# Designing an antibody against a DUF4160 protein

The target is a DUF4160 domain-containing protein from Pseudomonadota. The site on it consists mostly of loops and strands, with charged side chains set among histidines and hydrophobic residues.

Target sequence: MAAVQAQFGASTGVFVPSLDVVYLFHYTNRVTNYEPIGDWRARINGMEHGIPHVHVQFRDGSRVVLAIETGALLAGRVRPVQRLAAVRAWIADRRNELLAEYRRLNP

Starting antibody Fv: VH: QVQLVQSGAEVKKPGSSVKVSCKASGYTFTNYKISWVRQAPGQGLEYLGIIWSRDGLTNYNEKFKGRVTITADKSTSTAYMELSSLRSEDTAVYYCARWDLGSPSSGSGLAVWGQGTMVTVSS VL: DVVMTQSPLSLPVTLGQPASISCRSSQSLLLSNGKSYLYWFQQRPGQSPRRLIYEASNRDSGVPDRFSGSGSGTDFTLKISRVEAEDVGVYYCMQGLQIPYTFGQGTKLEIK

A model of the two together, with the target as the first chain:
């Protein structure tokens, strides 16, 4: 509606099919970045689907996607793989918070 | 309307490679994931891997580790799957499929499938 | 890997009669959001798979209401209330929770 008009007029750009416009408007520009921890930081994106997950970026440019509930590696890699242990512990400590935020950004 | 159109059938010799393309249209390519699934003659479906089109991040079925490479070209809205070191047991139809957003009206999972690409590996 | 077990693997059915296909996963597919990540596909002869049911029980748009999915966690069922000639094909369940995503062996439905 109004945001669709503003998005169109603001030259931000990506043409989307009309059926998806309201859904995309709610989630296309929303992310939650968490504070860096050592050499990595987590992020939850809108416009995601499937299993609730976080994106993690490391200082060396490595990127992974981890399932919030299980800690499973869904995409990407980091070397050595043991570096995921701290990330998984951080997720486990905040599982309910992260699941709530994922749902908020991806209802 | 959403479509995935795959490249044509291929006949390959053992030890060579094949690269199958999957051209997406009717949606914003970078907002979705593309998975690859194969089906040997008379057999069931087997997952090969997935690419997150926005980030280029991939995950592969460990069974195919080292032989499967999945890529995406955002400028052409095309995903690719390359299988190397082909063997006769790689003879199959290869499908690409889009992993949907899970919106209230469309659900999640492998909603849109390409038409399939027959790859025959024979000596 | 999550093992998906379908039964029966061959299902001859009299036209107009009900059909039921079972799928069991070696691990729960249910997450705390209340969703079970179980999917049903139909593959008609010579065609690509078609999604029928997503997230255990939700019928895809354009799928006849004679198809229904049920179950949660580890045990799932696809039912066809009255089989029609166009229902001939192979039916697959798939779990979409843990990579690699895995399919059941398939159930070949035939009119006897």
């Amino acid at each position: 509606m109004a945001a669709v008009q503003a998005q169109f007029g603001a030259s931000t750009g990506v043409f989307v099919p009309s059926l998806d416009v309201v859904y995309l408007f709610h989630y296309t520009n929303r992310v939650t970045n968490y504070e860096p921890i050592g050499d990595w930081r987590a992020r939850i994106n809108g416009m995601e689907h499937g299993i609730p997950h976080v994106h993690v970026q490391f200082r060396d440019g490595s990127r992974v996607v981890l399932a919030i509930e299980t800690g499973a590696l869904l995409a990407g890699r980091v070397r050595p793989v043991q570096r995921l242990a701290a990330v998984r512990a951080w997720i486990a400590d905040r599982r309910n918070e992260l699941l709530a935020e994922y749902r908020r950004l991806n209802p | 309307q959403v479509q995935l159109v795959q490249s044509g059938a291929e006949v390959k010799k053992p030890g060579s490679s094949v690269k199958v393309s999957c051209k997406a249209s009717g949606y914003t390519f970078t907002n979705y994931k593309i998975s690859w699934v194969r089906q040997a003659p008379g057999q069931g479906l087997e997952y090969l891997g997935i690419i997150w089109s926005r980030d280029g991040l991939t995950n592969y079925n460990e069974k195919f580790k080292g032989r499967v490479t999945i890529t995406a070209d955002k400028s052409t809205s095309t995903a690719y799957m390359e299988l190397s070191s082909l063997r006769s047991e790689d003879t199959a139809v290869y499908y690409c499929a889009r992993w949907d957003l899970g919106s209230p009206s469309s659900g999640s999972g492998l909603a849109v499938w390409g038409q399939g690409t027959m790859v025959t590996v024979s000596s | 890997d999550v093992v998906m077990t379908q039964s029966p693997l061959s299902l001859p059915v009299t036209l107009g009669q009900p059909a039921s296909i079972s799928c069991r996963s070696s691990q729960s597919l249910l997450l705390s959001n209340g969703k079970s990540y179980l999917y049903w596909f139909q593959q008609r002869p010579g065609q690509s798979p078609r999604r029928l049911i997503y997230e255990a029980s939700n019928r895809d748009s354009g799928v006849p209401d004679r198809f229904s999915g049920s179950g949660s966690g580890t045990d799932f069922t696809l039912k066809i209330s009255r089989v029609e000639a166009e229902d001939v094909g192979v039916y697959y369940c798939m779990q979409g929770l843990q990579i690699p995503y895995t399919f059941g062996q398939g159930t070949k439905l035939e009119i006897k």

All structures and outcomes here come from computation, and none has been measured. Residues are numbered sequentially along each chain, without an antibody numbering scheme. Those marked heavy or light belong to the binder, and the rest to the target.

At the start, the heavy chain meets the target loop at Glu48 and His49, strand residues His53, His55, Arg63 and Val65, and the loop from Leu74 to Gly76. The light chain reaches target Ile51, Glu69 and Leu74. Each variant is made from the best design so far, called the parent, and compared with it.

## The heavy chain at the histidines and strands

Variant 1. What do heavy Lys33→Met and heavy Trp52→Phe do together?

Result: They are predicted to destabilize the complex greatly. In the parent, heavy Lys33 in CDR-H1 grazes target His49, while heavy Trp52 in CDR-H2 lies against His53, His55, Val65 and Ala75. The variant cannot be placed reliably on the target. A smaller ring may cover that patch poorly, but the lost positive charge could also matter.

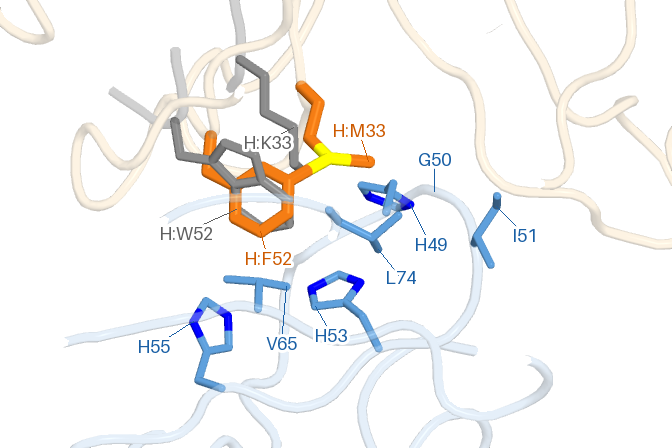
Heavy Trp52→Phe and Lys33→Met, with old side chains in gray, new ones in orange, and target residues including His49, His53, His55 and Val65 in blue. Throughout, dashed lines are the polar contacts of just the one model drawn; the description keeps to bonds found in a majority of the models.

Variant 2. How does heavy Lys33→Arg fare alone?

Result: It is predicted to improve binding, and this variant becomes the parent. Where lysine only brushes target His49, arginine donates a hydrogen bond to its backbone. The longer reach and extra donors of the guanidinium group probably explain the gain, which comes even though heavy Asp55 now sits near the like charge of target Glu48.

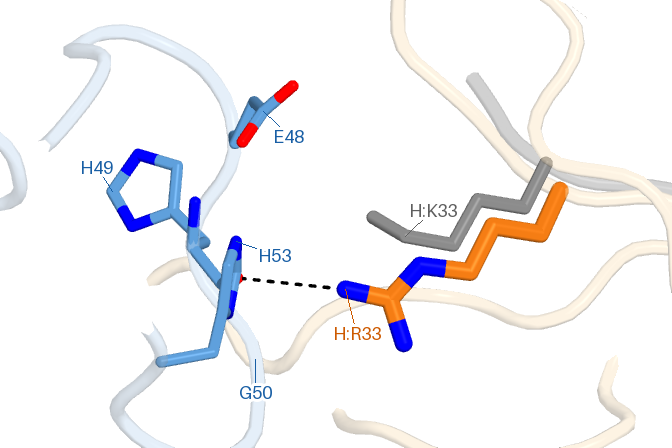
Heavy Lys33→Arg beside target Glu48, His49, Gly50 and His53.

Variant 3. What follows from heavy Thr58→Gln with heavy Trp99→Thr?

Result: The pair is expected to help, and both mutations are kept. Heavy position 58 in CDR-H2 retains its backbone-to-backbone hydrogen bond with target Gly76. Heavy position 99 in CDR-H3 has no consistent target contact before or after.

The differences appear elsewhere. Heavy Arg33 gains a salt bridge to target Glu48, heavy Trp52 reaches Leu74, and heavy Leu57 reaches Ala75. The close approach of heavy Asp55 to Glu48 disappears, while heavy Leu101 gives up its packing against His49 and a backbone hydrogen bond with Gly50. Removing a bulky ring may let the loops resettle, but neither mutation can be credited alone.

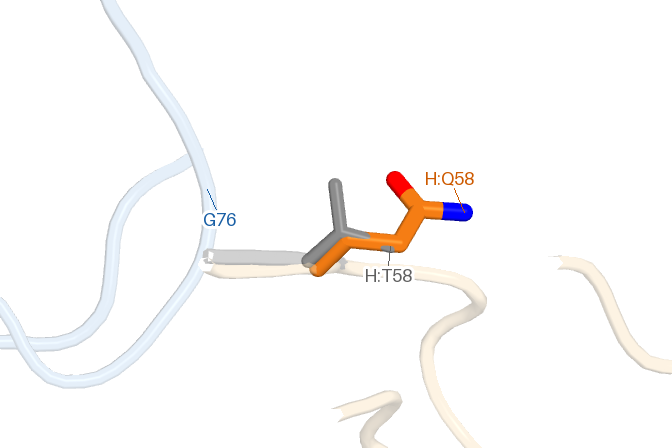
Heavy Thr58→Gln next to target Gly76.

Variant 4. What is the effect of heavy Leu57→Trp?

Result: This variant is expected to be a much weaker binder, so the parent stays. Heavy Leu57 rests against target Arg63, Ala75 and Gly76, and with tryptophan no dependable bound arrangement emerges. The leucine lies close to the target's backbone, where an indole ring may have too little room.

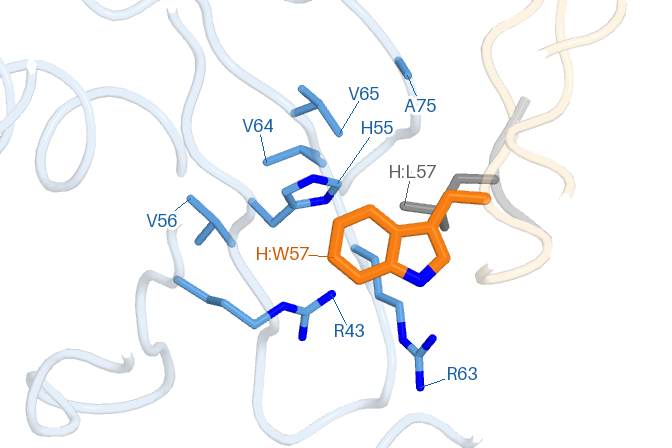
Heavy Leu57→Trp among target residues including His55, Arg63, Val65 and Ala75.

## The target loop from Leu73 to Arg77

Variant 5. How does the complex respond to heavy Gln58→Asp and light Ile99→Glu?

Result: The mutations are predicted to stabilize the complex, and both pass into the new parent. Heavy Asp58 keeps the backbone bond to target Gly76 and adds a salt bridge with Arg77. In CDR-L3, light Ile99 only skims target Leu74, and the glutamate likewise skims Leu73 and Leu74. The new charge pair is a plausible source of the gain, although its effect is not isolated.

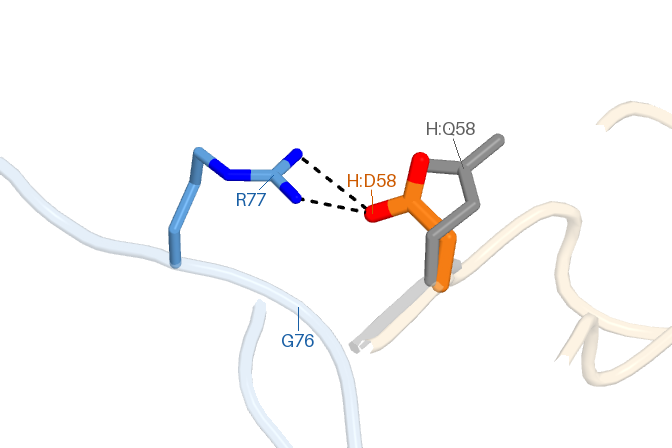
Heavy Gln58→Asp with target Gly76 and Arg77.

Variant 6. What happens with heavy Asp58→Tyr and heavy Asn59→Trp?

Result: They are predicted to impair binding severely and are dropped. Tyrosine preserves the backbone bond to target Gly76 but loses the Arg77 salt bridge. Heavy Asn59 hydrogen-bonds to the backbone of target Leu73 and Leu74 and nestles against Leu74, whereas tryptophan makes only glancing contact with these and Ala75. Aromatic bulk seems a poor substitute for matched polar groups here.

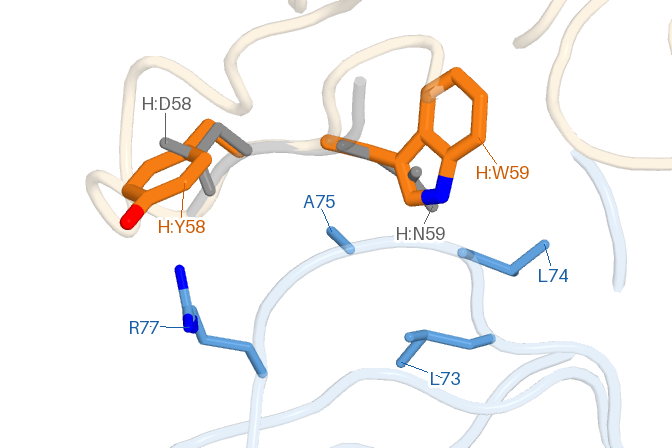
Heavy Asp58→Tyr and Asn59→Trp along target Leu73, Leu74, Ala75 and Arg77.

Variant 7. What comes of pairing heavy Ile50→Tyr with heavy Asp58→Glu?

Result: The pair is expected to hurt badly, and the parent is retained. Heavy Ile50 in CDR-H2 just reaches target Leu74 in the parent, and the variant yields no trustworthy model of the complex. Tyrosine may crowd the interface, or the longer glutamate may misplace its charge relative to target Arg77.

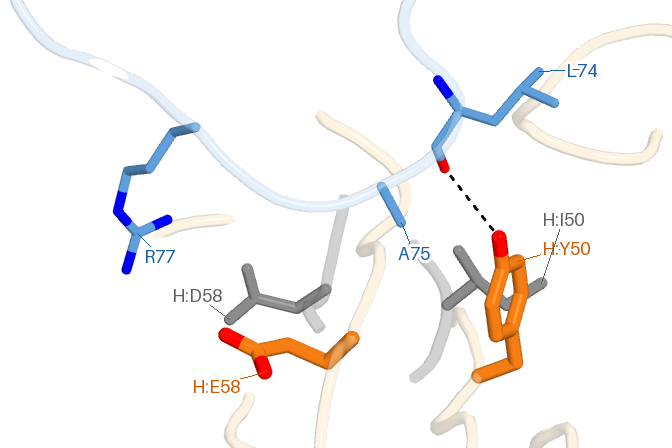
Heavy Ile50→Tyr and Asp58→Glu near target Leu74, Ala75 and Arg77.

## Both chains around target His49 and Ile51

Variant 8. How do heavy Asn31→Trp and light Leu31→Asn compare with the parent?

Result: A far weaker binder is expected, and neither mutation is kept. In the parent, the backbone of heavy Asn31 hydrogen-bonds to target His49, and light Leu31 in CDR-L1 leans on Ile51 and Glu69. The variant's contacts are uncertain. A polar asparagine may cover Ile51 poorly, and the tryptophan could disturb CDR-H1.

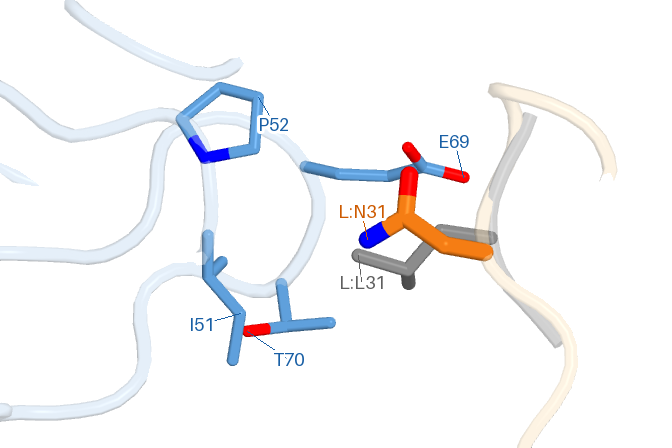
Light Leu31→Asn near target Ile51 and Glu69, with the variant laid onto the parent's pose.

Variant 9. What does light Gly96→Lys do?

Result: It is predicted to impair binding, so glycine remains. Both residues make only marginal contact with target Ile51, and the contacts do not explain the loss. One possibility is that CDR-L3 benefits from glycine's backbone freedom.

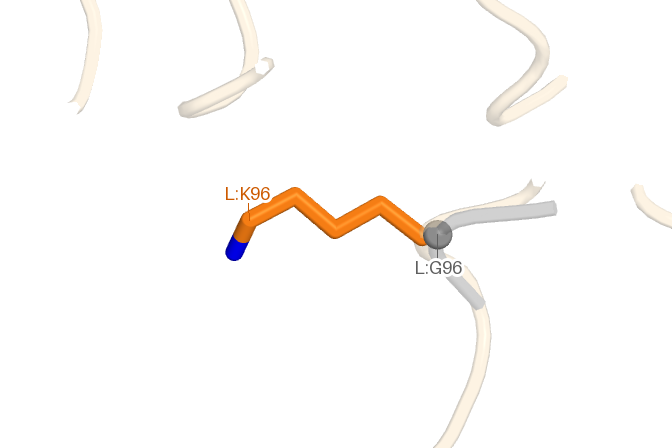
Light Gly96→Lys, with no target residue near enough to be drawn.

Variant 10. What changes with heavy Tyr32→Arg and heavy Leu57→Val?

Result: Together they are predicted to destabilize the complex sharply, and they are set aside. Heavy Tyr32 lies against target His49, whereas arginine finds no lasting contact. The bond from heavy Asn31 to His49 and the salt bridge from heavy Arg33 to Glu48 also vanish, though heavy Asp55 gains a hydrogen bond to target His55. Valine keeps leucine's partners, Arg63, Ala75 and Gly76. This pattern suggests a disrupted CDR-H1, without ruling out a cost from valine.

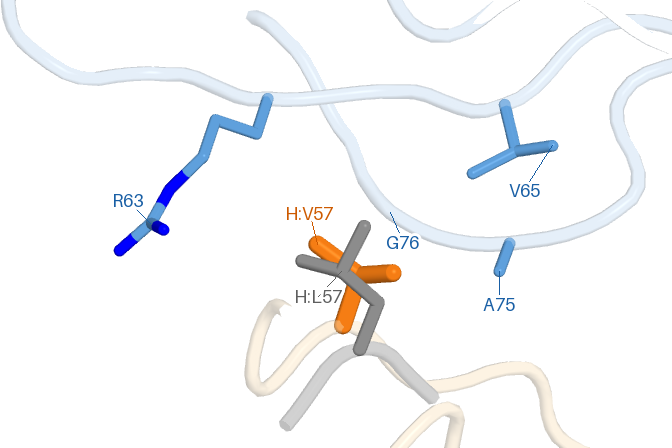
Heavy Leu57→Val beside target Arg63, Val65, Ala75 and Gly76.

Variant 11. How does heavy Arg33→Leu affect the design?

Result: This single mutation is expected to hurt greatly, so arginine stays. Leucine has no stable target contact, forfeiting the Glu48 salt bridge and both the hydrogen bond and the packing at His49. Heavy Trp52 also loses target His53, Leu74 and Ala75 while picking up Glu48. A new hydrogen bond from heavy Asp100 to His49 does not compensate. Arginine's polar contacts appear to help hold the neighboring packing in place.

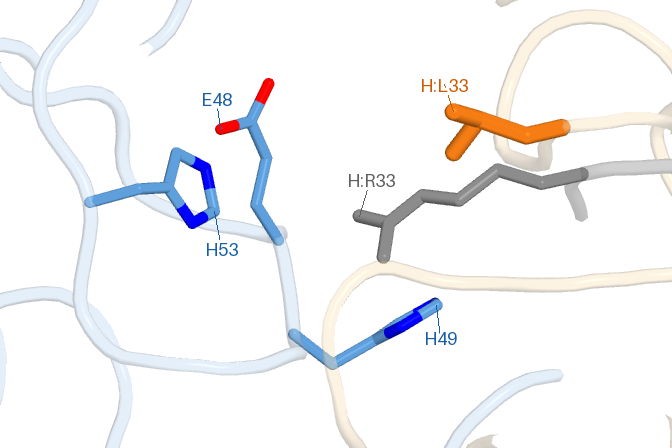
Heavy Arg33→Leu with target Glu48, His49 and His53.

Variant 12. What follows from heavy Thr99→Ala with light Tyr37→Asp?

Result: The combination is predicted to impair binding substantially and is not carried forward. In the parent, heavy Thr99 grazes target His49 and light Tyr37 in CDR-L1 covers Ile51. The variant's position on the target is unresolved. Trading an aromatic ring for a charge beside hydrophobic Ile51 is a likely cost, though alanine may contribute.

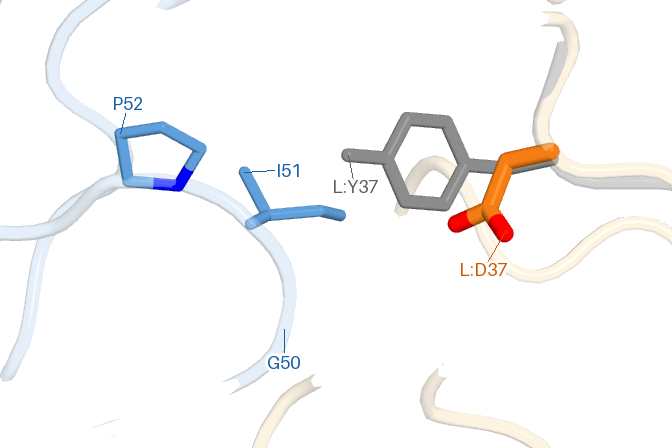
Light Tyr37→Asp near target Gly50, Ile51 and Pro52, with the variant superimposed on the parent's pose.

## CDR-H2 and CDR-L1 at the target's charged residues

Variant 13. What do heavy Arg54→Tyr and heavy Asp58→Lys do together?

Result: They are predicted to destabilize the complex by a wide margin, leaving the parent in place. Its heavy Arg54 forms a salt bridge with target Glu48, as heavy Asp58 does with Arg77. No reliable structure is obtained for the variant, but neither replacement has the charge its bridge requires, and lysine may repel Arg77.

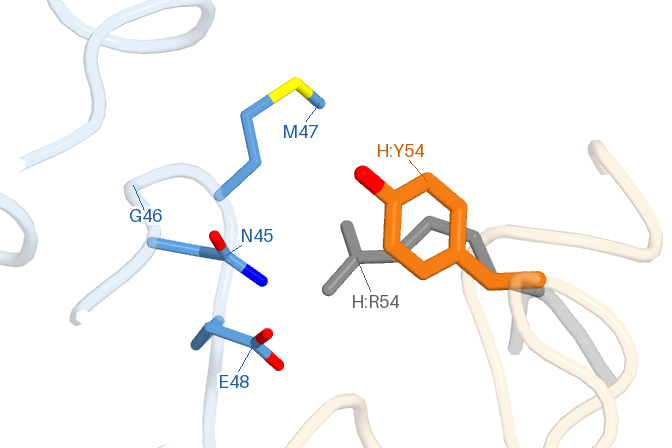
Heavy Arg54→Tyr near target Asn45, Gly46, Met47 and Glu48, with the variant placed on the parent's pose.

Variant 14. How do heavy Asp55→Glu and light Leu31→Tyr fare?

Result: The variant is expected to be a much weaker binder and is discarded. Heavy Glu55 keeps the hydrogen bond from its backbone to target Arg63 and adds packing against His55, but brings its negative charge close to Glu48. Light Tyr31 still contacts Ile51 and Glu69, yet the backbone of light Ser32 loses its bond to Glu69. Repulsion, a shifted CDR-L1 or both could be responsible.

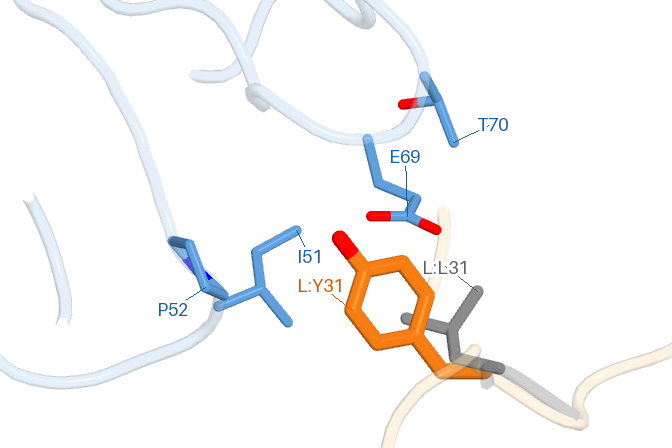
Light Leu31→Tyr near target Ile51 and Glu69, with the parent laid onto the variant's pose.

Variant 15. What is the effect of heavy Arg54→Ser with heavy Leu57→Phe?

Result: The pair is expected to hurt severely, and the parent is unchanged. The bound geometry is too uncertain to assign new contacts. Serine cannot replace the salt bridge to target Glu48, and phenylalanine, like tryptophan earlier, may fit poorly against Arg63, Ala75 and Gly76.

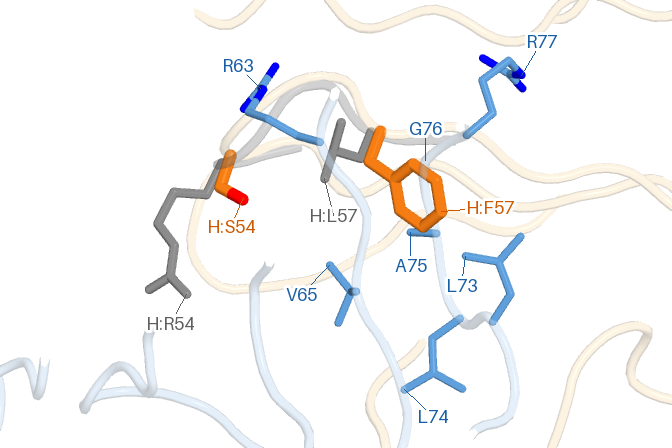
Heavy Leu57→Phe and Arg54→Ser, with the variant overlaid on the parent's pose and target residues including Arg63, Ala75 and Gly76.

## The whole interface

The best design is variant 5, which is expected to be a far stronger binder than the start. It carries heavy Lys33→Arg, Thr58→Asp and Trp99→Thr, plus light Ile99→Glu.

Final design: VH: QVQLVQSGAEVKKPGSSVKVSCKASGYTFTNYRISWVRQAPGQGLEYLGIIWSRDGLDNYNEKFKGRVTITADKSTSTAYMELSSLRSEDTAVYYCARTDLGSPSSGSGLAVWGQGTMVTVSS VL: DVVMTQSPLSLPVTLGQPASISCRSSQSLLLSNGKSYLYWFQQRPGQSPRRLIYEASNRDSGVPDRFSGSGSGTDFTLKISRVEAEDVGVYYCMQGLQEPYTFGQGTKLEIK

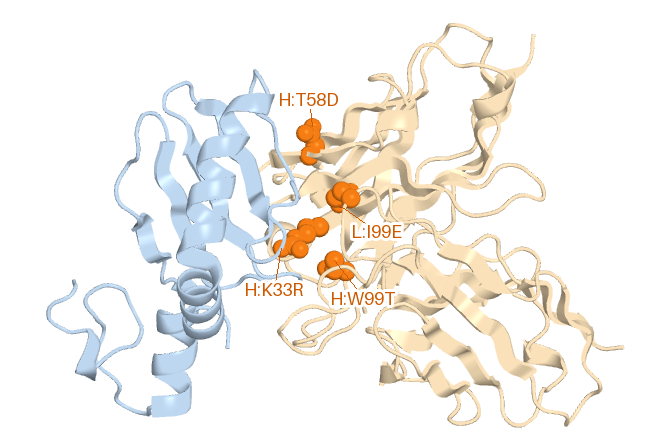
The final complex, with the target in pale blue, the binder in pale orange and side chains that differ from the start as orange spheres.

The predictions favor complementary charges: arginine at heavy 33 and 54 facing target Glu48, and aspartate at heavy 58 facing Arg77. For packing, they favor heavy Trp52 across the strands, heavy Leu57 by Ala75 and Gly76, heavy Tyr32 on His49, and light Leu31 and Tyr37 over Ile51. Small polar side chains, heavy Asn59 and light Ser32, supply hydrogen bonds to the target's Leu73–Leu74 backbone and Glu69, respectively.

The clearest things to avoid, each seen as a single mutation, are leucine at heavy 33, tryptophan at heavy 57 and lysine at light 96. The paired mutations suggest, less firmly, avoiding aromatic bulk at heavy 58 and 59, an acid reaching toward target Glu48, and short polar or charged replacements for the residues covering target Ile51.